Biochemist: The target is the mitochondrial protein sorting protein Msf1 from Rasamsonia: MKVFASNCTFDYSWEEVSTANWRKYCPWNQKSTHVVAVDTLSRTVEPSTGILRTERLITCSQSVPRWVISLFGGNSLSYVYEVSYVDPIAKKVTMCSTNLTWSNVLNVRETVVYQPSPSMPDTKTDFKQEALITALCSGWQKIKNKVEEASVERFSQNAKRGREGFEAVLEMSRRVFGEQKERENQKIESS

The starting minibinder is: EDDEEFKNKKLTNRDLMALFLLIEKAIDPDSPDEELLDELEEFLERRKGNRKARALLDYIRRHRQ

Predicted structure:
Amino acid sequence: MKVFASNCTFDYSWEEVSTANWRKYCPWNQKSTHVVAVDTLSRTVEPSTGILRTERLITCSQSVPRWVISLFGGNSLSYVYEVSYVDPIAKKVTMCSTNLTWSNVLNVRETVVYQPSPSMPDTKTDFKQEALITALCSGWQKIKNKVEEASVERFSQNAKRGREGFEAVLEMSRRVFGEQKERENQKIESS
Amino acid sequence: EDDEEFKNKKLTNRDLMALFLLIEKAIDPDSPDEELLDELEEFLERRKGNRKARALLDYIRRHRQ
């Protein structure tokens, strides 16, 4: 098992980040173009806490040669299962995901958390990401290590793309809301 | 050691799928790994009796030209 961990700070409020989280798979996110479908499987609110729980199935396209599909089964699509929690009282977004495709060879479990930055909680949000990557192939530690090392590197590259894409969604959301707010201010002043 | 014992064992379907994942990483133009490809090619060459191992070997060779 190998662990990837990353953190950063977005110059956006938790309210901005939590709103944009619903749109991270939208067409504006150029860095998620490998995603071909996002299906909401359930969405429930816990009455006593107000926590919103959302289950999603994410379908990605893969460049998998036909002969690979013929030999090992499967298809050109890969599937990821995601559960997210939005806690409005604690101001915390948690997302947990795992691969469903080829999970008998390689398992990736990801946890992402968004919370207000303690230093500037009204304008900045902390992002924390952890992935647990486990090779399940052979009992030979060298091959397992090589697969896990290669997978951590690939995950790190994809995580960078994902953060850049999410930043683009945040920038778009801020621009739209800022323009709307300015129009409303001008309307008030002129009335 | 572990590599030597693995060389003598029969390949499972799961092992062949893991070898495919390593090949995909090693041929990635963003992070090529010629030493890993050399190692994988030698390993698979000794196992050409397995149809899937032959397919993986051919895949490596097509990409290396």
């Amino acid at each position: 098992m190998k662990v990837f961990a990353s953190n950063c700070t977005f110059d956006y409020s938790w309210e901005e980040v939590s709103t944009a989280n619903w749109r991270k798979y939208c067409p504006w996110n150029q860095k998620s173009t490998h995603v071909v479908a996002v299906d909401t499987l359930s969405r429930t609110v816990e009455p006593s806490t107000g926590i919103l729980r959302t289950e999603r199935l994410i379908t990605c396209s893969q460049s998998v040669p036909r002969w690979v599909i013929s030999l090992f089964g499967g298809n050109s699509l890969s599937y990821v299962y995601e559960v997210s929690y939005v806690d409005p009282i604690a101001k915390k977004v948690t997302m947990c995901s795992t691969n469903l495709t080829w999970s008998n060879v390689l398992n990736v479990r990801e946890t992402v958390v968004y919370q207000p930055s303690p230093s500037m909680p009204d304008t900045k949000t902390d992002f924390k990401q952890e992935a647990l990557i486990t090779a399940l192939c052979s009992g030979w530690q060298k091959i397992k290590n090589k697969v896990e090392e290669a997978s951590v590197e690939r995950f790190s590259q994809n995580a960078k793309r994902g953060r850049e894409g999410f930043e683009a969604v945040l920038e778009m959301s801020r621009r739209v809301f800022g323009e709307q707010k300015e129009r409303e201010n001008q309307k008030i002043e002129s009335s | 050691e572990d590599d030597e014992e693995f060389k003598n064992k029969k390949l499972t379907n799961r092992d062949l799928m893991a070898l495919f994942l390593l090949i995909e990483k090693a041929i990635d133009p963003d992070s090529p790994d010629e030493e890993l490809l050399d190692e994988l090619e030698e390993f698979l060459e000794r196992r050409k009796g397995n149809r899937k191992a032959r397919a993986l070997l051919d895949y490596i060779r097509r990409h290396r030209q």

Structural biologist: Every structure and binding outcome here is a prediction from modeled complexes, not a measurement.

Biochemist: Is binding gained or reduced with R14F and E39D in the binder?

Structural biologist: Reduced, by prediction. In helix 2, R14 hydrogen-bonds to the backbone of target N104 and touches V105 and C137. Phenylalanine rests against N104 and V105 but cannot make that bond. In helix 3, the shorter D39 loses the salt bridge to target K146 and only grazes K142. Either polar loss could be responsible, and the start remains the parent sequence.

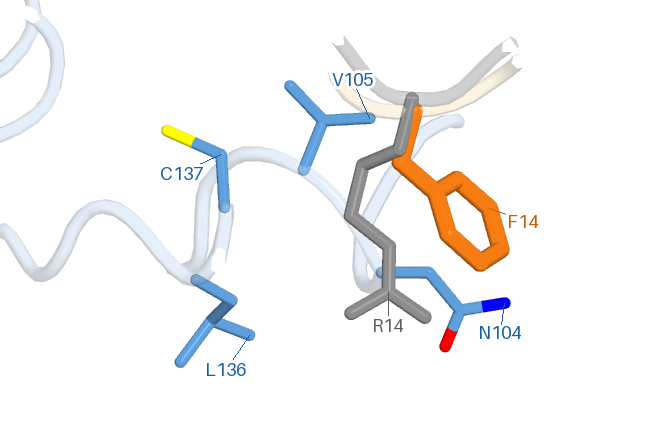
R14F near target N104, V105, L136 and C137, with the old side chain gray, the new one orange and target residues blue. In every panel, a dashed line is a polar contact in that particular model; the text goes by what most predictions agree on, which may be fewer bonds.

Biochemist: Is the E42D variant a better binder than the parent sequence?

Structural biologist: No, they are predicted to be on par. Neither acid at this helix 3 position makes lasting contact with the target, so shortening it probably matters little. E42 stays.

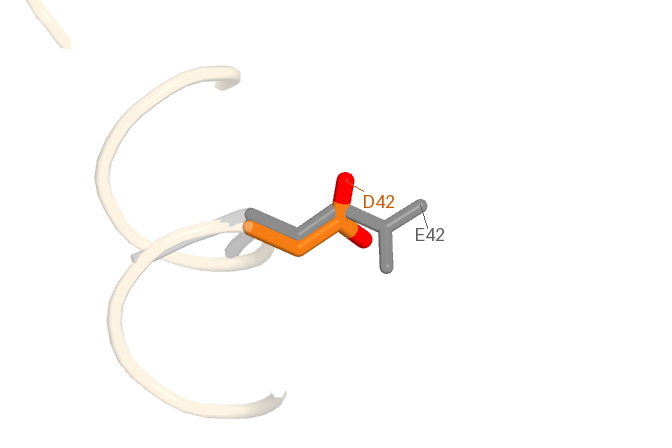
E42D, with no target residue close enough to draw.

Biochemist: What about K9N, M17E and L56F? Worth it?

Structural biologist: Probably not; predicted binding falls sharply. In the parent sequence, loop residue K9 lies against target W140, M17 in helix 2 against F72, W102 and V105, and L56 in helix 4 against W67. The variant cannot be placed reliably, so its contacts are unknown. A charge among the greasy neighbors of position 17 is a plausible but unproven cause.

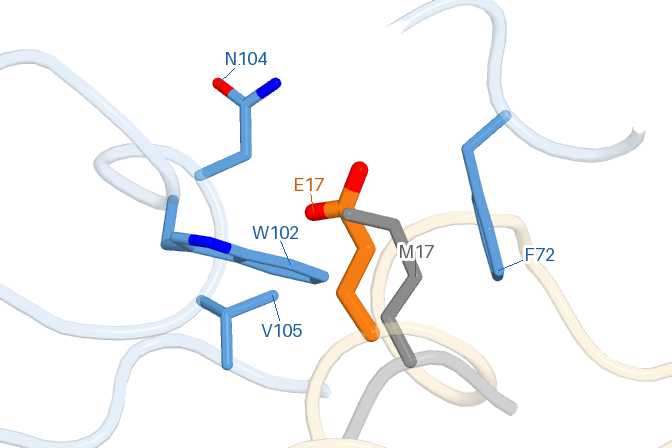
M17E with target F72, W102, N104 and V105.

Biochemist: D3E with K9V would impair recognition of the target. True?

Structural biologist: Not true; predicted recognition stays steady. D3 in helix 1 forms a salt bridge with target K142, which E3 gives up, while V9 still touches W140. That suggests the bridge is dispensable and position 9 need not be lysine. Neither mutation is kept.

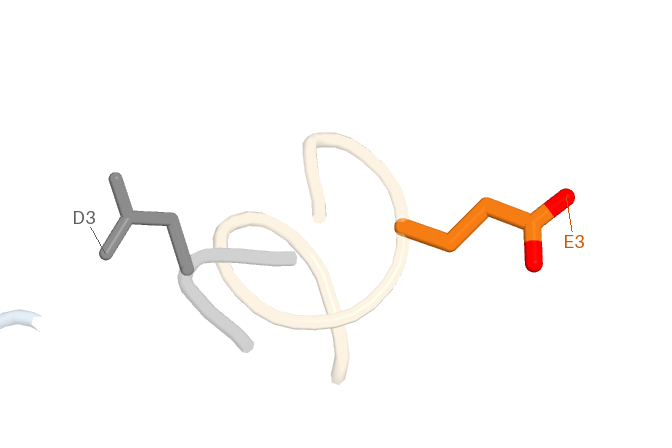
D3E, with the old binder laid onto the new pose and no target residue close enough to draw.

Biochemist: L21M, K25F and L56K: keep or toss?

Structural biologist: Either, as predicted binding is about the same, so the parent sequence stands. In helix 2, M21 retains target L106 and exchanges W102 for W67 and V105. F25 trades the E153 salt bridge for contact with R154, staying beside A150. K56 leaves W67. Elsewhere, binder D15 gains a hydrogen bond to W140 and K52 loses one to the L71 backbone. Gains and losses may cancel.

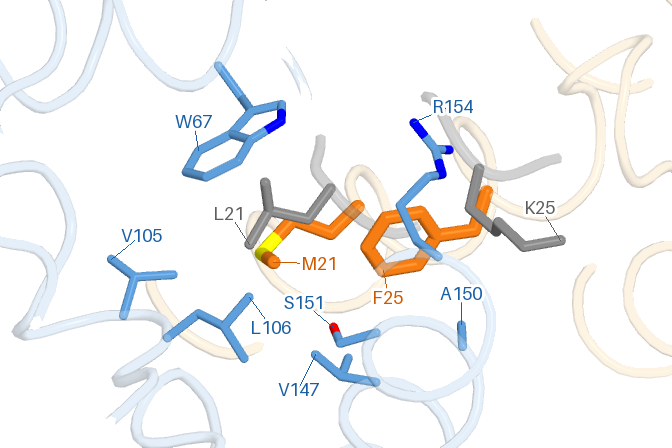
K25F and L21M with target W67, V105, L106, V147, A150, S151 and R154.

Biochemist: Should R14E be considered a gain-of-binding variant?

Structural biologist: Yes, it is predicted to gain binding. Arginine bonded to the backbone of target N104; glutamate hydrogen-bonds to its side chain and keeps V105, though not C137. An asparagine amide is a good donor for a carboxylate, so this site seems to reward a well-matched polar partner, which the earlier phenylalanine was not. R14E joins the parent sequence.

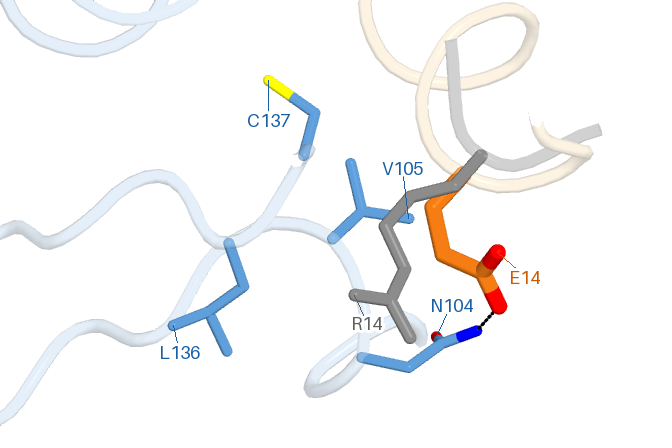
R14E with target N104, V105, L136 and C137.

Biochemist: Is binding gained or reduced with Y59E?

Structural biologist: Neither; the prediction is essentially unchanged. Y59 in helix 4 leans on target W67. Glutamate keeps that contact and adds a hydrogen bond to the tryptophan, while binder L36 loses touch with K146. An aromatic ring seems unnecessary here, but Y59 stays for now.

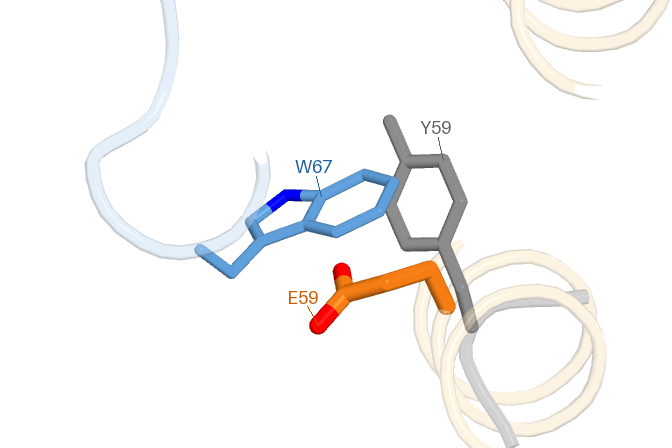
Y59E beside target W67.

Biochemist: Does D15Y with R47F make a better binder than the parent sequence?

Structural biologist: No, a far poorer one by prediction. D15 in helix 2 hydrogen-bonds to the backbone of S138, in a target loop. Tyrosine loses that bond and lies against W140 and I143 instead. In a binder loop, R47 touches W140, whereas F47 has no stable contact. Added bulk apparently cannot replace these interactions, though the blame cannot be divided.

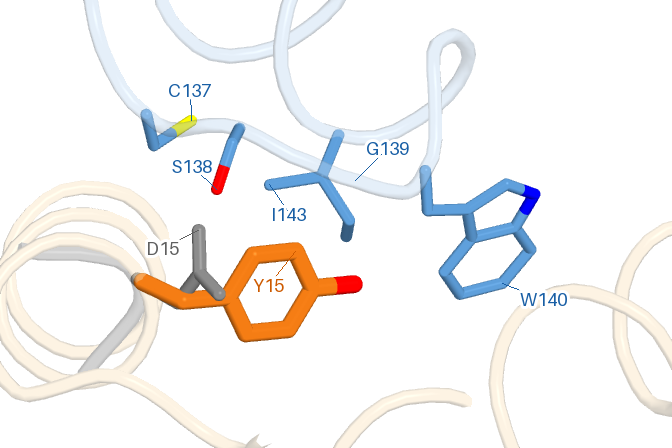
D15Y with target C137, S138, G139, W140 and I143.

Biochemist: I'm thinking about F20Y. Worth it?

Structural biologist: Not for binding; little change is expected. F20 in helix 2 sits against target W67, V68 and W102. Tyrosine keeps the latter two, and its hydroxyl finds no hydrogen bond to the target. F20 stays.

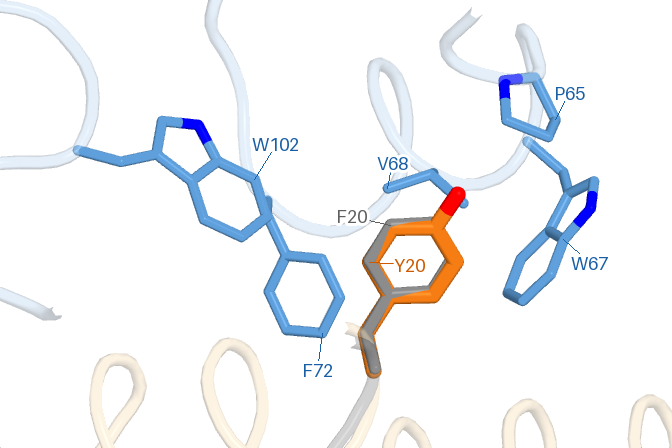
F20Y with target P65, W67, V68, F72 and W102.

Biochemist: M17Q, K25R and A55V together would impair recognition. True?

Structural biologist: Not true; recognition is predicted to improve. Q17 keeps methionine's contacts with target F72, W102 and V105, and its neutral amide adds a hydrogen bond to N104. R25 preserves the E153 salt bridge. In helix 4, A55 touches L71, and the larger valine reaches W67 too. Binder F20 also gains F72. The new bond and fuller packing may both help, but no mutation is isolated. All three enter the parent sequence.

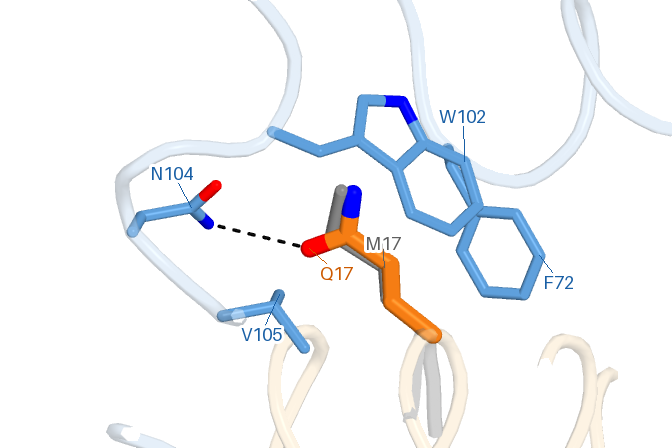
M17Q with target F72, W102, N104 and V105.

Biochemist: L16F with K52F: keep or toss?

Structural biologist: Toss; predicted binding worsens greatly. In helix 2, F16 touches target F72 as leucine did. In helix 4, F52 meets L71 and F72 but lacks lysine's hydrogen bond to the L71 backbone. Binder F20 shifts toward P65, away from W67, F72 and W102, and D33 comes near the like-charged E153. The added rings may crowd this patch and displace the binder.

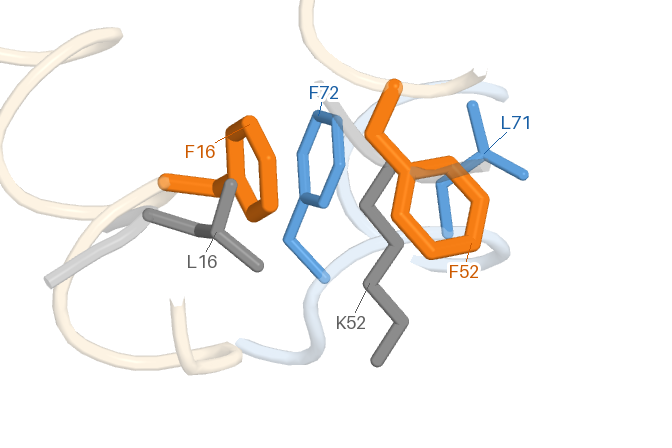
K52F and L16F with target L71 and F72.

Biochemist: Is the combination of F6L, L16F and Q17E a gain-of-binding variant?

Structural biologist: No, it is predicted to lose a great deal. L6 in helix 1 still touches target W140, F16 still touches F72, and E17 keeps glutamine's contacts, including the N104 bond. Binder K52 loses its bond to L71, but that also happened in the neutral variant containing L56K, so contacts explain little. Both L16F and glutamate at 17 have appeared in earlier poor variants, making bulk and buried charge my suspects.

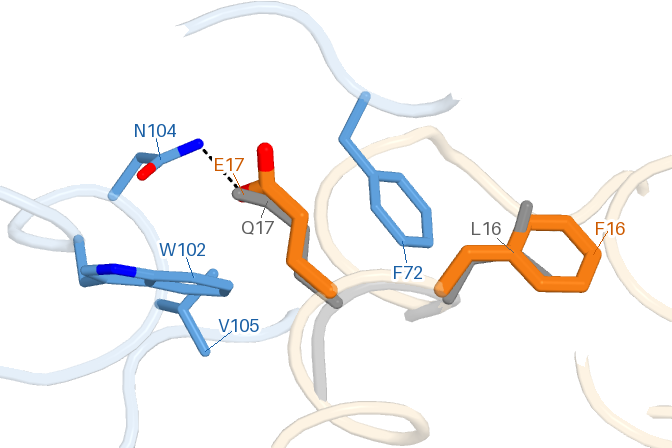
Q17E and L16F with target F72, W102, N104 and V105.

Biochemist: Is binding gained or reduced with L16M, F20M and L56Y?

Structural biologist: Greatly reduced, in the prediction. M16 lets go of target F72, M20 keeps the ring's neighbors, and Y56 reaches F72 as well as W67. Binder K52 leaves L71 entirely, and R25 approaches the positive R154. I infer that this hydrophobic patch is sensitive to shape, since other nonpolar side chains do not seem interchangeable with these.

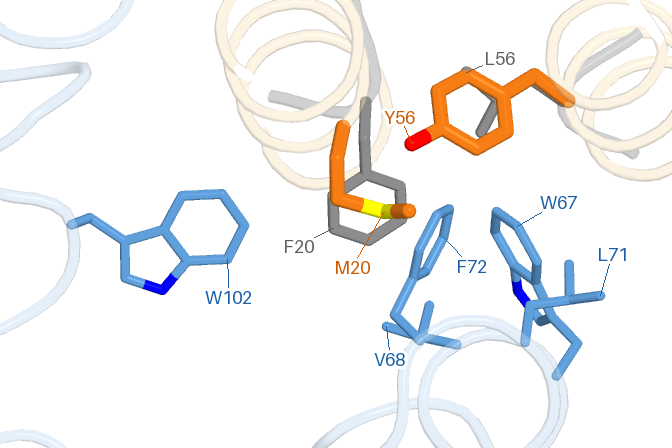
F20M and L56Y with target W67, V68, L71, F72 and W102.

Biochemist: Is the K9L and D15Q variant better than the parent sequence?

Structural biologist: No, it is predicted to be poorer. L9 keeps the contact with target W140. D15 bonds to both backbone and side chain of S138, whereas Q15 only touches W140. Since valine was tolerated at 9, and both replacements of D15 lose S138, the short carboxylate probably matters, though it is never changed alone.

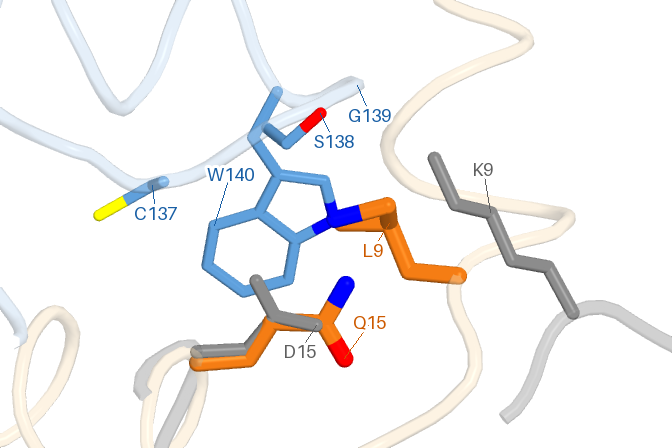
D15Q and K9L with target C137, S138, G139 and W140.

Biochemist: And K52P, is that worth it?

Structural biologist: Probably not; a large fall in binding is predicted. Proline touches target F72 but abandons L71 and its backbone bond, and binder F20 loses F72 and W102. Proline can also distort a helix, so the damage may extend beyond the missing bond.

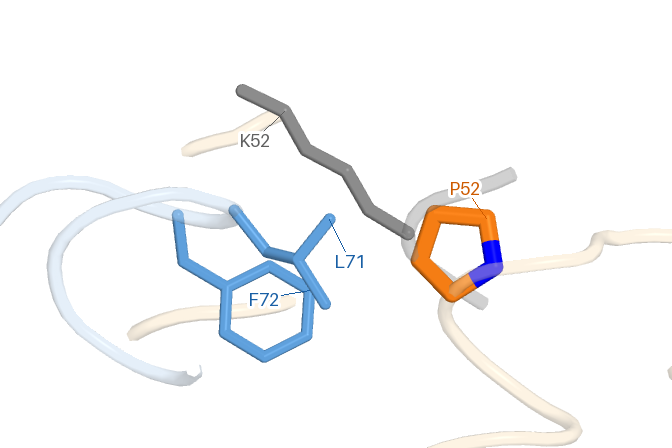
K52P with target L71 and F72.

Biochemist: F20Y together with Y59E would impair recognition. True?

Structural biologist: Not true; predicted recognition improves. Y20 keeps target W67, V68, F72 and W102, E59 stays against W67, and binder E24 gains a salt bridge with R154. Each mutation was neutral alone, but before M17Q, K25R and A55V, so the benefit could come from the pairing or the new background. The mutated residues' own contacts don't explain it. Both are kept.

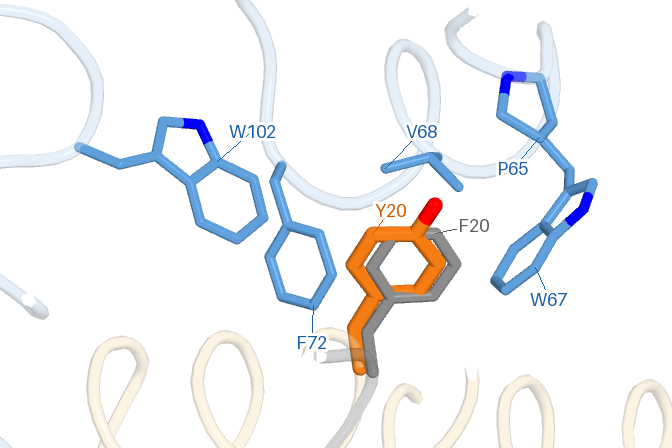
F20Y with target P65, W67, V68, F72 and W102.

Biochemist: Which design is best overall?

Structural biologist: This last variant, carrying R14E, M17Q, F20Y, K25R, A55V and Y59E. It has a confidently modeled interface and is predicted to bind far better than the start: EDDEEFKNKKLTNEDLQALYLLIERAIDPDSPDEELLDELEEFLERRKGNRKARVLLDEIRRHRQ

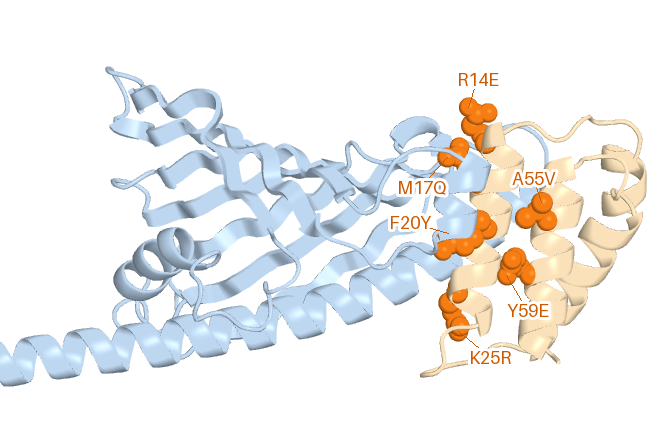
The whole final complex, target pale blue and binder pale orange, with side chains that differ from the start as orange spheres.

Biochemist: So what does this target want from a binder?

Structural biologist: The predictions favor close-fitting nonpolar surfaces edged by specific polar partners. Binder helices 2 and 4 cover the target's W67, V68, L71, F72 and W102, with leucine at 16, an aromatic ring at 20, L21, V55 and L56. K52 bonds to the L71 backbone, and W67 accepts a glutamate at 59.

Target N104 is best served by glutamate at 14 and neutral glutamine at 17, and S138 by aspartate at 15. Binder F6, L11 and F43 gather around target W140, while L19 and L22 meet the helix bearing I143 and V147. Binder E24, R25 and E39 pair with target R154, E153 and K146. Positions 3, 9 and 42 look more forgiving.

The predictions disfavor proline at 52 most directly. From combined mutations, and so less certainly, they also argue against aromatic rings at 14, 15, 16 and 52, a negative charge at 17, and giving up the hydrogen bonding to S138.